The target was a peptidoglycan-binding domain-containing protein from Thiolapillus sp., possibly just one domain of it: MVRGPCPDNPLAIIQTMLRLLGYDIEGATGRLDSKTLAAIESYQRKHNIPPGKLSRQALLEHIFQYVRSNNFILTEKQ

The starting binder was a nanobody: QVQLQESGGGLVQAGGSLRLSCAASGSLNSVNIVGWYRQAPGKQREFVAISFRKFSVSAGSVKGRFTISRDNAKNTVYLQMNSLEPEDTAVYYCNVIRTPHEYWGQGTQVTVSA

Here is the predicted structure of the unmutated complex.
């Protein structure tokens, strides 16, 4: 479990990364709003991922990998 | 409510370095994501760098030249900018996400002369 006042929810990170990739995200709220759902569906379609195929954590990991290949520098701190 | 104030901008010659600071009025301990964005005249605001958990992500345009960091004891986010180029000239904005809210500073001007 990651530190914080609430259980770690990867959705805010997903929202931020999709926004970096150019998807229409209103805000990185950590809540599944209609724009977030549409962006996730559009991402899945672009990457040939069937709806419901990936867990939220697996989706985050997929987006991480794509961000690394799409002219961003991803660095893991030790 | 978090208020953010950037500082450290200025005029610098190409090849030089600057460190931007972003002082937060509240604790950064509960913050999910910290970031820096920039906007040059006549252009849309562009992503520079973010940090979350143990990761950092930066734009390819600043490849290896810029490093985001933070000091939670000082409630401050930093952007170390090295090997500056004229194309880095912009107003730099600090950004903090503490779900469900997103906060922005007012910006600090960085001008890189040839």
């Amino acid at each position: 479990m990651v530190r914080g006042p609430c259980p770690d929810n990867p959705l805010a990170i997903i929202q931020t990364m999709l926004r970096l990739l150019g998807y229409d995200i209103e805000g990185a709220t950590g809540r599944l709003d209609s724009k977030t759902l549409a962006a996730i569906e559009s991402y899945q379609r672009k990457h040939n991922i069937p709806p419901g195929k990936l867990s939220r954590q697996a989706l985050l990991e997929h987006i991480f990998q794509y961000v690394r290949s799409n002219n961003f520098i991803l660095t893991e701190k030790q | 409510q978090v208020q953010l104030q950037e500082s450290g901008g200025g005029l610098v010659q190409a090849g030089g370095s600057l460190r931007l600071s972003c002082a937060a009025s509240g604790s950064l301990n509960s913050v999910n994501i910290v970031g820096w964005y920039r906007q040059a005249p006549g252009k849309q605001r562009e992503f520079v760098a973010i940090s979350f958990r143990k990761f950092s992500v930066s734009a390819g345009s600043v490849k290896g030249r810029f490093t985001i960091s933070r000091d939670n004891a000082k409630n401050t986010v930093y952007l170390q900018m090295n090997s500056l180029e004229p194309e880095d000239t912009a107003v730099y904005y600090c950004n903090v996400i503490r779900t469900p809210h997103e906060y922005w500073g007012q910006g600090t001007q960085v001008t890189v002369s040839a």

The site combined a largely hydrophobic helical face of the target (I13, T16, L20, F64), a strand running from F72 to E76, and a loop around A28 and T29. The nanobody's CDR2 paired with the strand, while its CDR3 lay against the loop. Numbering is sequential along each chain and follows no antibody scheme. All structures and binding effects here, however believable, were computed and not measured. Each design was built on the baseline, the best binder up to that point.

The first design combined S51→A in CDR2 with I97→L and E102→L in CDR3, and was predicted to associate far less readily than the baseline. Binder S51 had made no steady contact, but I97 had rested on target A28 and E102 had formed a salt bridge with target R19. Leucine cannot replace that charge, a plausible cost, though no reliable pose emerged to check it.

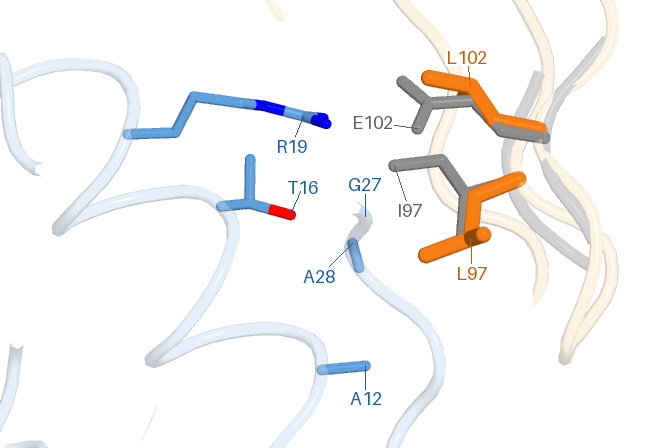
E102→L and I97→L, laid onto the earlier pose near target R19 and A28, with old side chains gray, new ones orange and target residues blue. Each close-up shows one of several predicted models, with close polar atoms joined by dashes; some don't hold up in repeat predictions, and the text doesn't count them.

I97→W with T99→M brought a large loss in predicted affinity. These CDR3 positions had sat against target A28 and T29. Both replacements are bulkier and may have been hard to fit against that loop, but the model could not place the binder with confidence.

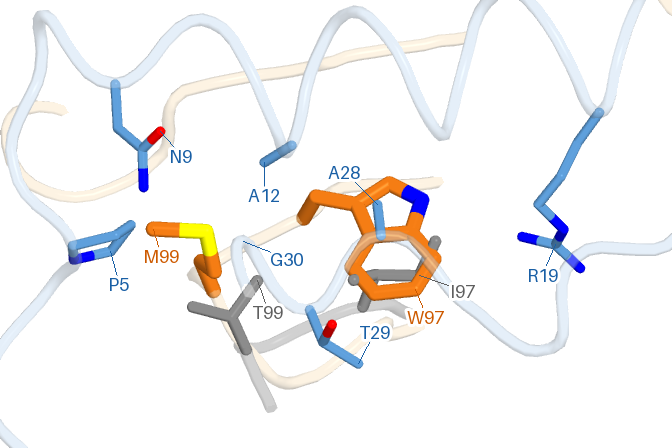
T99→M and I97→W near target A28, T29 and G30.

R53→I with S58→F, both in CDR2, performed worse than the baseline in the prediction. Binder R53 had paired with target D8 and lain against I13, whereas isoleucine only grazed target K77. Binder F58 kept the hydrogen bond to target I73, which runs between backbones and needs no particular side chain. Nearby, binder F52 lost its hold on target F64.

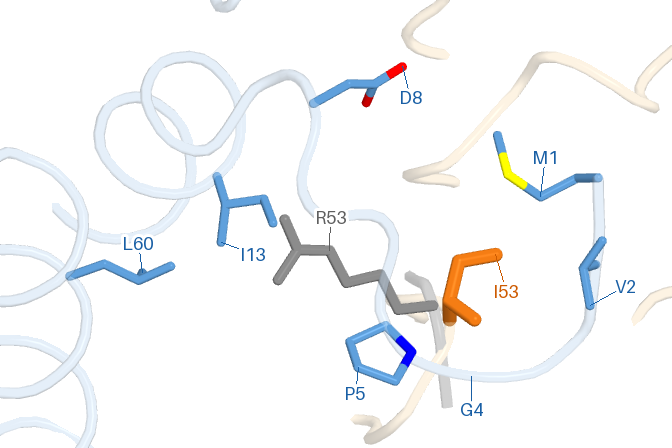
R53→I near target D8, I13 and L60.

In the modelled complex, S51→L with P100→L bound far less favorably than the baseline. Binder P100 had nestled against target T29 and R31, while S51 had no stable partner. Removing proline may have loosened CDR3, but without a trustworthy pose the cause stayed open.

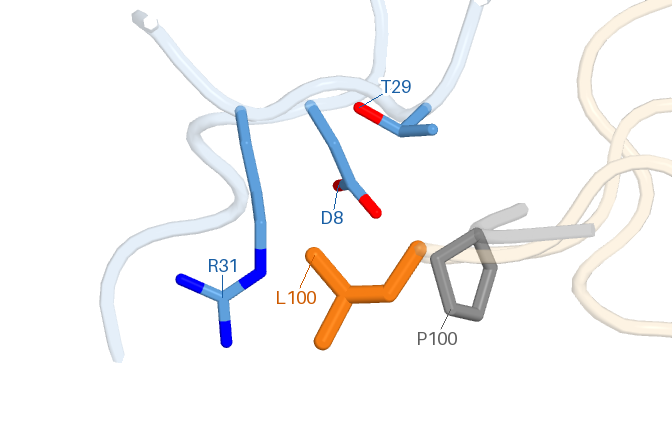
P100→L near target T29 and R31.

A design carrying I33→E in CDR1, R53→D and S58→T was expected to associate less readily than the baseline. Binder E33 traded packing on target I13 and T16 for a salt bridge with R19, while binder E102 lost its own bridge to that arginine. D53 found no steady partner, understandably for an acid replacing the partner of target D8, and T58 kept the backbone bond. The new ion pair seems merely to have displaced an old one.

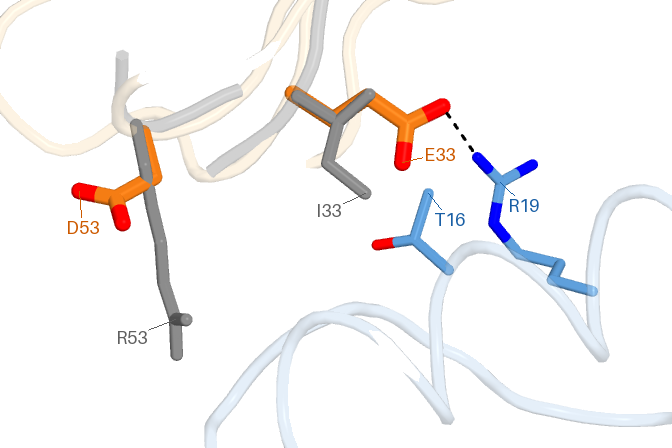
I33→E and R53→D near target T16 and R19, with the old binder laid onto the new pose.

F52→M with P100→T lowered predicted affinity. Binder M52 still covered target I13 and F64 and added a backbone bond to K77, but T100 only brushed the target's T29 and R31. Binder K54 also lost its salt bridge to target E76, and T99 came off T29, so the cost may have been spread over both CDRs.

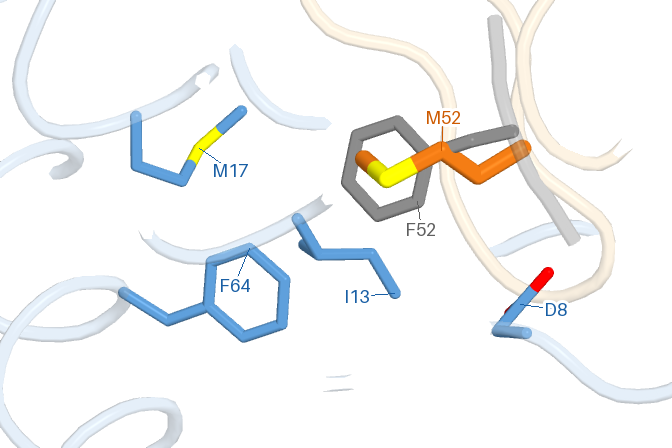
F52→M near target I13, M17 and F64.

F55→Y with S56→I was predicted to outperform the baseline. Binder Y55 kept the ring's contacts with target F64, L74 and E76. I56 preserved the backbone pairing with target T75 and added packing against K77, whose long aliphatic stem suits a hydrophobic neighbor. Binder R53 also gained hydrogen bonds to target D8 and K77. CDR2 appeared more snugly seated, and both edits were carried forward.

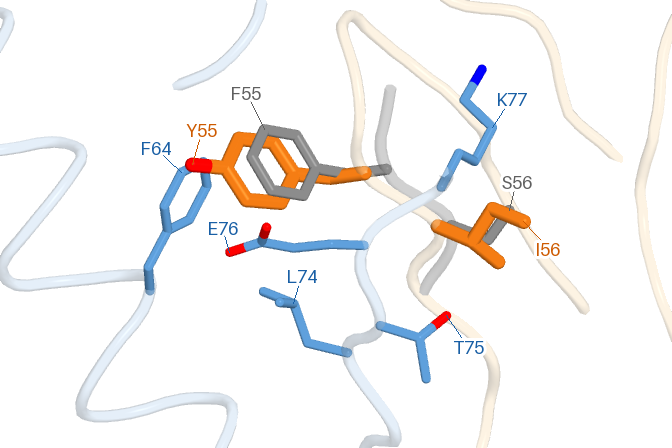
F55→Y and S56→I near target F64, L74, T75, E76 and K77.

With R53→Q, S58→E and T99→R, modelled binding was far less favorable than the baseline's. Binder R53 had by now engaged target D8, I13, Q57 and K77, and glutamine kept only glancing contacts here. E58 held the backbone bond, while R99 left target T29 for N9 and A12. The thinner contact at 53 may have mattered, but no edit could be singled out.

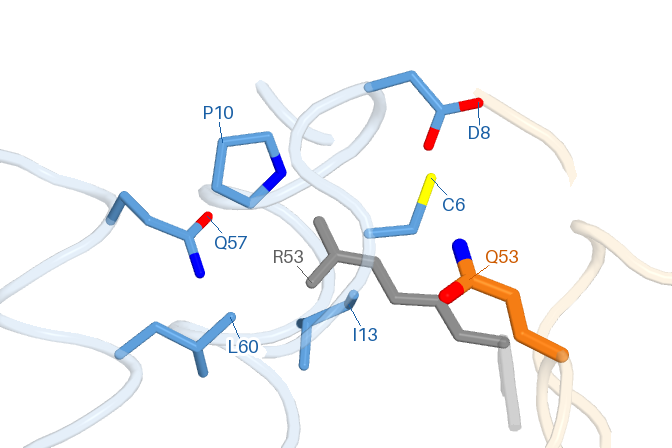
R53→Q near target D8, I13 and Q57.

F52→V with K54→R was predicted to associate more readily than the baseline. The smaller binder V52 gave up target M17 but still reached I13 and F64. Where binder K54 had only leaned on target E76, arginine formed salt bridges with both E61 and E76, and binder Y55 gained a hydrogen bond to E61. A broad guanidinium group is well suited to spanning two carboxylates, which probably helped. Both edits joined the baseline.

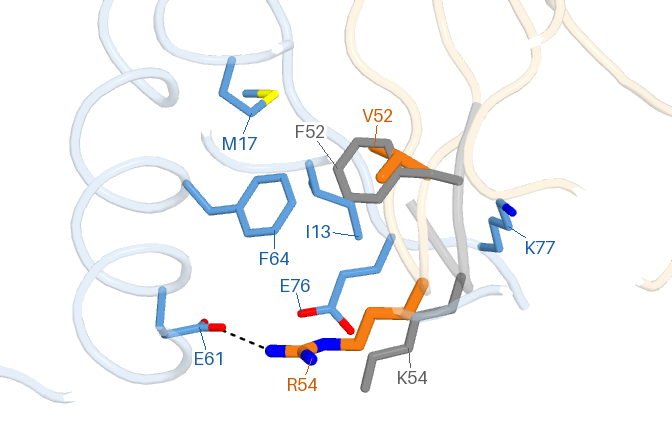
K54→R and F52→V near target I13, E61, F64 and E76.

I33→L, R53→Q and T99→R together gave a gain in predicted affinity. Binder L33 kept target T16 but released I13. Q53 gave up target D8 while holding I13, Q57 and the backbone bond to K77, and R99 settled on target G30. Binder Y55 and V57 added packing on target E61 and F64, respectively. Two of these edits had fared badly alongside S58→E on an earlier baseline, so their effect evidently depended on context. All three were kept.

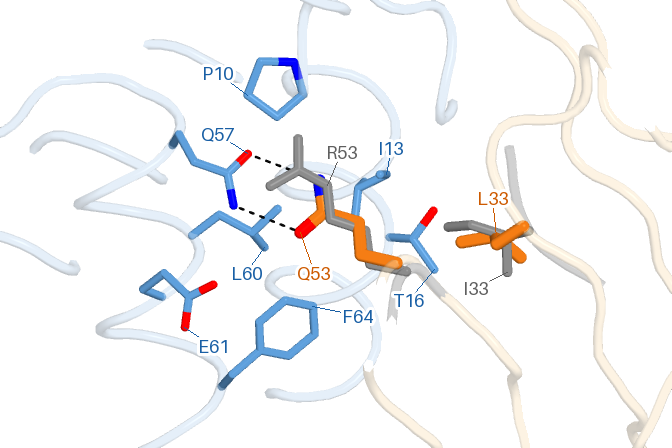
R53→Q and I33→L near target I13, T16 and Q57.

V52→N, R54→K and E102→R performed far worse than the baseline in the prediction, with no dependable pose. Asparagine put a polar group where valine had met target I13 and F64, and lysine replaced the arginine spanning target E61 and E76. Binder R102 would have faced the like charge of target R19. Any of these could have contributed, though lysine had been tolerated at 54 before.

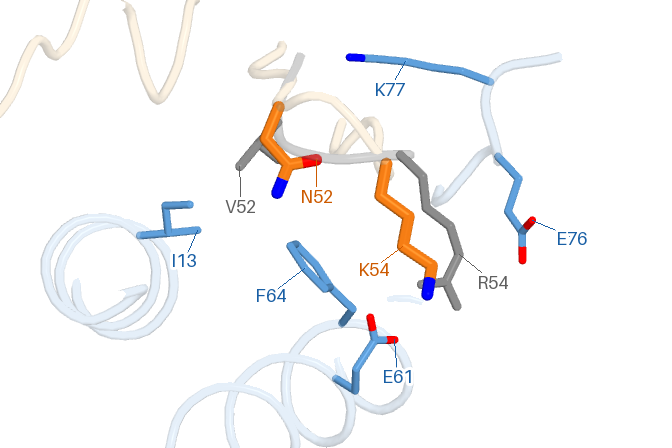
R54→K and V52→N, laid onto the earlier pose near target I13, E61, F64 and E76.

I50→P with R99→G bound far less favorably than the baseline in the model, and its position on the target was unresolved. Binder I50 had only skimmed target M17 and L20, and R99 had lain on G30. Proline at the start of CDR2 may have distorted the backbone, and glycine may have slackened CDR3.

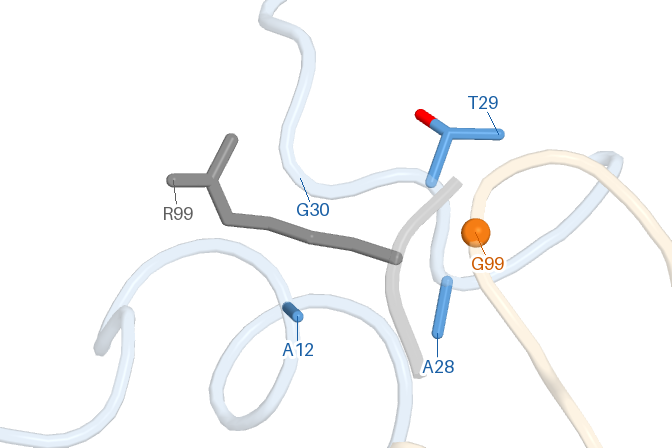
R99→G near target A28, T29 and G30.

The design with R54→H and Y55→R was expected to associate much less readily than the baseline. Binder H54 retained the backbone bond to target K77 but neither salt bridge. R55 took over the bridges to target E61 and E76 and still lay against F64 and L74. Moving the charge along by one residue apparently did not make up for losing the arginine and aromatic ring as a pair.

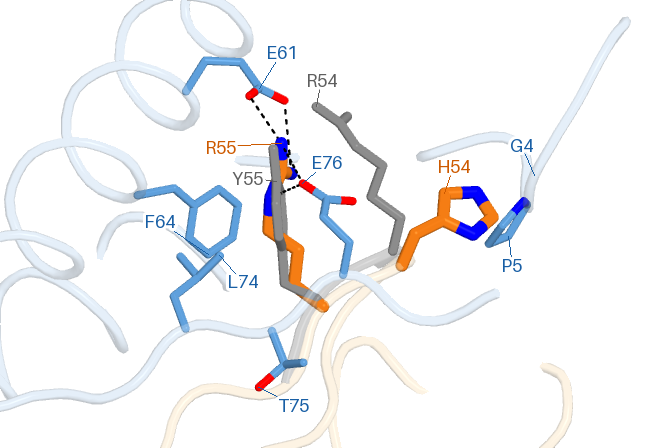
Y55→R and R54→H near target E61, F64, L74 and E76.

S51→A with P100→L caused a large drop in predicted affinity. In this baseline binder S51 was hydrogen-bonded to target K77, and alanine, lacking the hydroxyl, hardly reached it. Binder L100 shifted from target T29 to G30, while R99 lost its own contact there. Both the missing bond and the rearranged CDR3 tip were plausible costs.

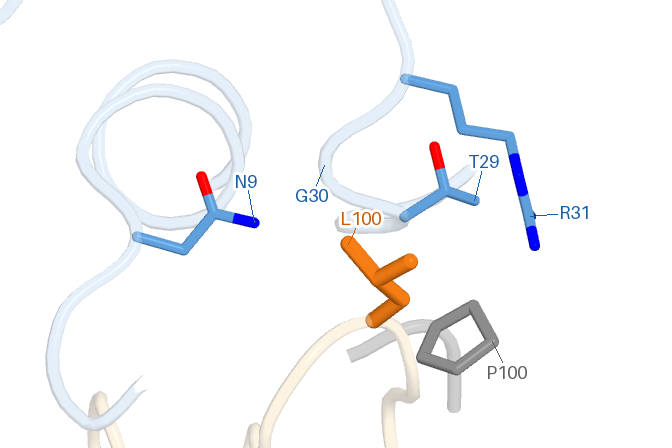
P100→L near target T29, G30 and R31.

I50→G, Y55→H and I56→L were predicted to perform far worse than the baseline, and yielded no credible pose. Binder Y55 had bonded to target E61 and covered F64 and L74, a reach the smaller histidine might not match. I56 had paired with target T75 and packed on K77. Replacing it and the lightly engaged I50 removed two β-branched residues, perhaps weakening CDR2's strand structure.

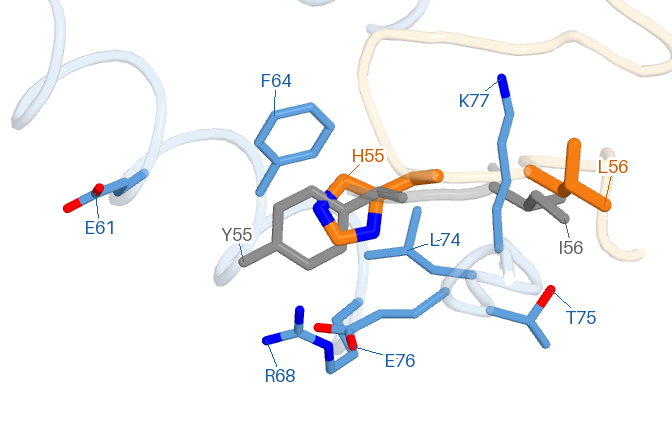
Y55→H and I56→L near target E61, F64, T75 and K77.

In the modelled complex, S58→R with R99→S bound about as favorably as the baseline. Binder R58 kept the backbone bond to target I73, and S99 exchanged packing on target G30 for a hydrogen bond to N9. Unless their effects cancelled, both positions had some latitude. Neither edit was retained.

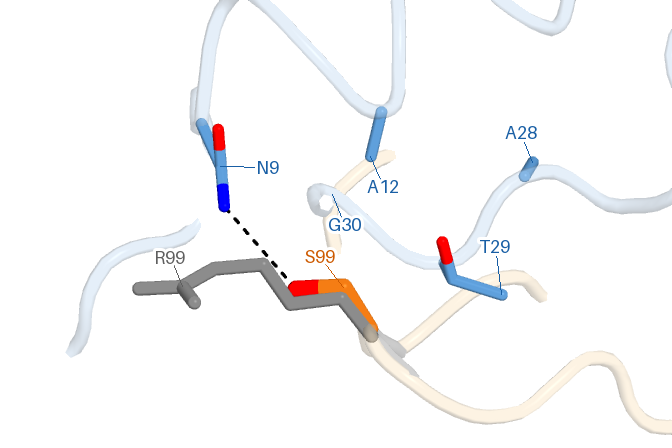
R99→S near target N9, T29 and G30.

S58→I with A59→H was predicted to associate far less readily than the baseline. Binder I58 still paired with target I73, and H59 packed on target F72, which alanine had only brushed. Elsewhere, binder Y55, V57 and P100 lost packing on target E61, F64 and T29, respectively. Added bulk may have shifted the binder, though these changes hardly explain so large a drop.

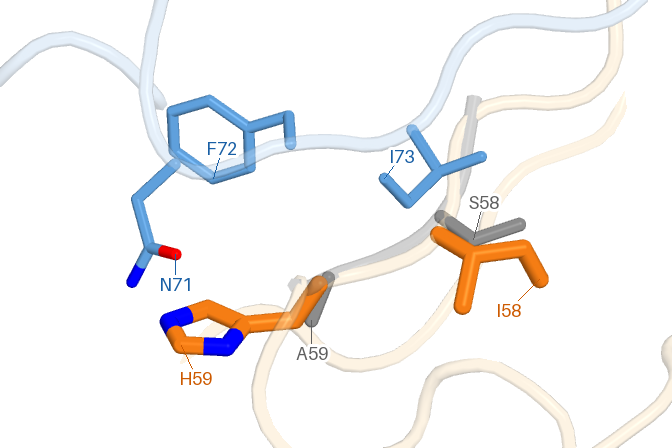
S58→I and A59→H near target N71, F72 and I73.

V52→I with Q53→G produced a large loss in predicted affinity. Binder I52 lay on target T16 instead of I13 and F64, and G53 kept only the backbone bond to target K77, losing I13 and Q57. Binder R54 and Y55 both let go of target E61, suggesting that CDR2 had slipped from its seat.

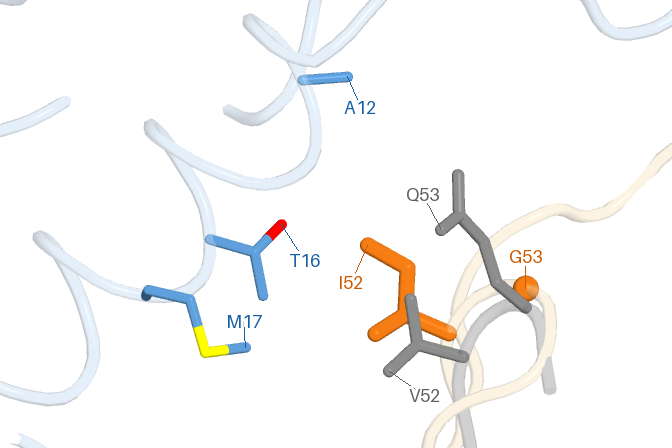
Q53→G and V52→I near target A12, T16 and M17, with the old binder laid onto the new pose.

The best design overall carried I33→L, F52→V, R53→Q, K54→R, F55→Y, S56→I and T99→R. It was predicted to bind far better than the start, with a confidently modelled interface: QVQLQESGGGLVQAGGSLRLSCAASGSLNSVNLVGWYRQAPGKQREFVAISVQRYIVSAGSVKGRFTISRDNAKNTVYLQMNSLEPEDTAVYYCNVIRRPHEYWGQGTQVTVSA

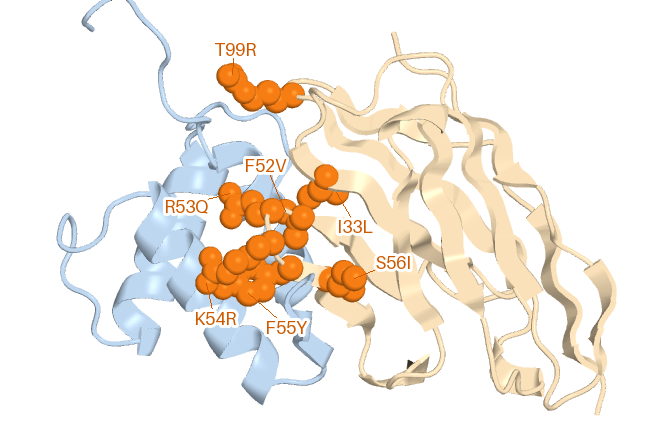
The whole final complex, with the target pale blue, the binder pale orange and side chains that differ from the start as orange spheres.

Since every design changed several residues, the preferences for individual positions are inferences. The predictions favored a binder built around CDR2, with the backbones of 54, 56, 58 and framework G60 pairing with target K77, T75, I73 and N71. On that scaffold they favored arginine at 54 between target E61 and E76, tyrosine at 55 bonding to E61 while covering F64 and L74, and isoleucine at 56 against K77. A compact hydrophobic residue at 52 suited target I13 and F64, flanked by serine at 51 and a side chain at 53 long and polar enough to reach target Q57.

Around that core, the favored binder kept hydrophobic residues at 33, 47 and 57 against target T16, L20, F64 and F72. Its CDR3 held isoleucine at 97 on target A28, proline at 100 on T29 and an acid at 102 opposite R19, while 58 and 99 allowed some variation. The predictions argued against designs that put glycine or proline at 50, replaced S51, P100 or E102, added bulk at 97 or 59, or disturbed the R54–Y55 pair and its grip on the target's two glutamates.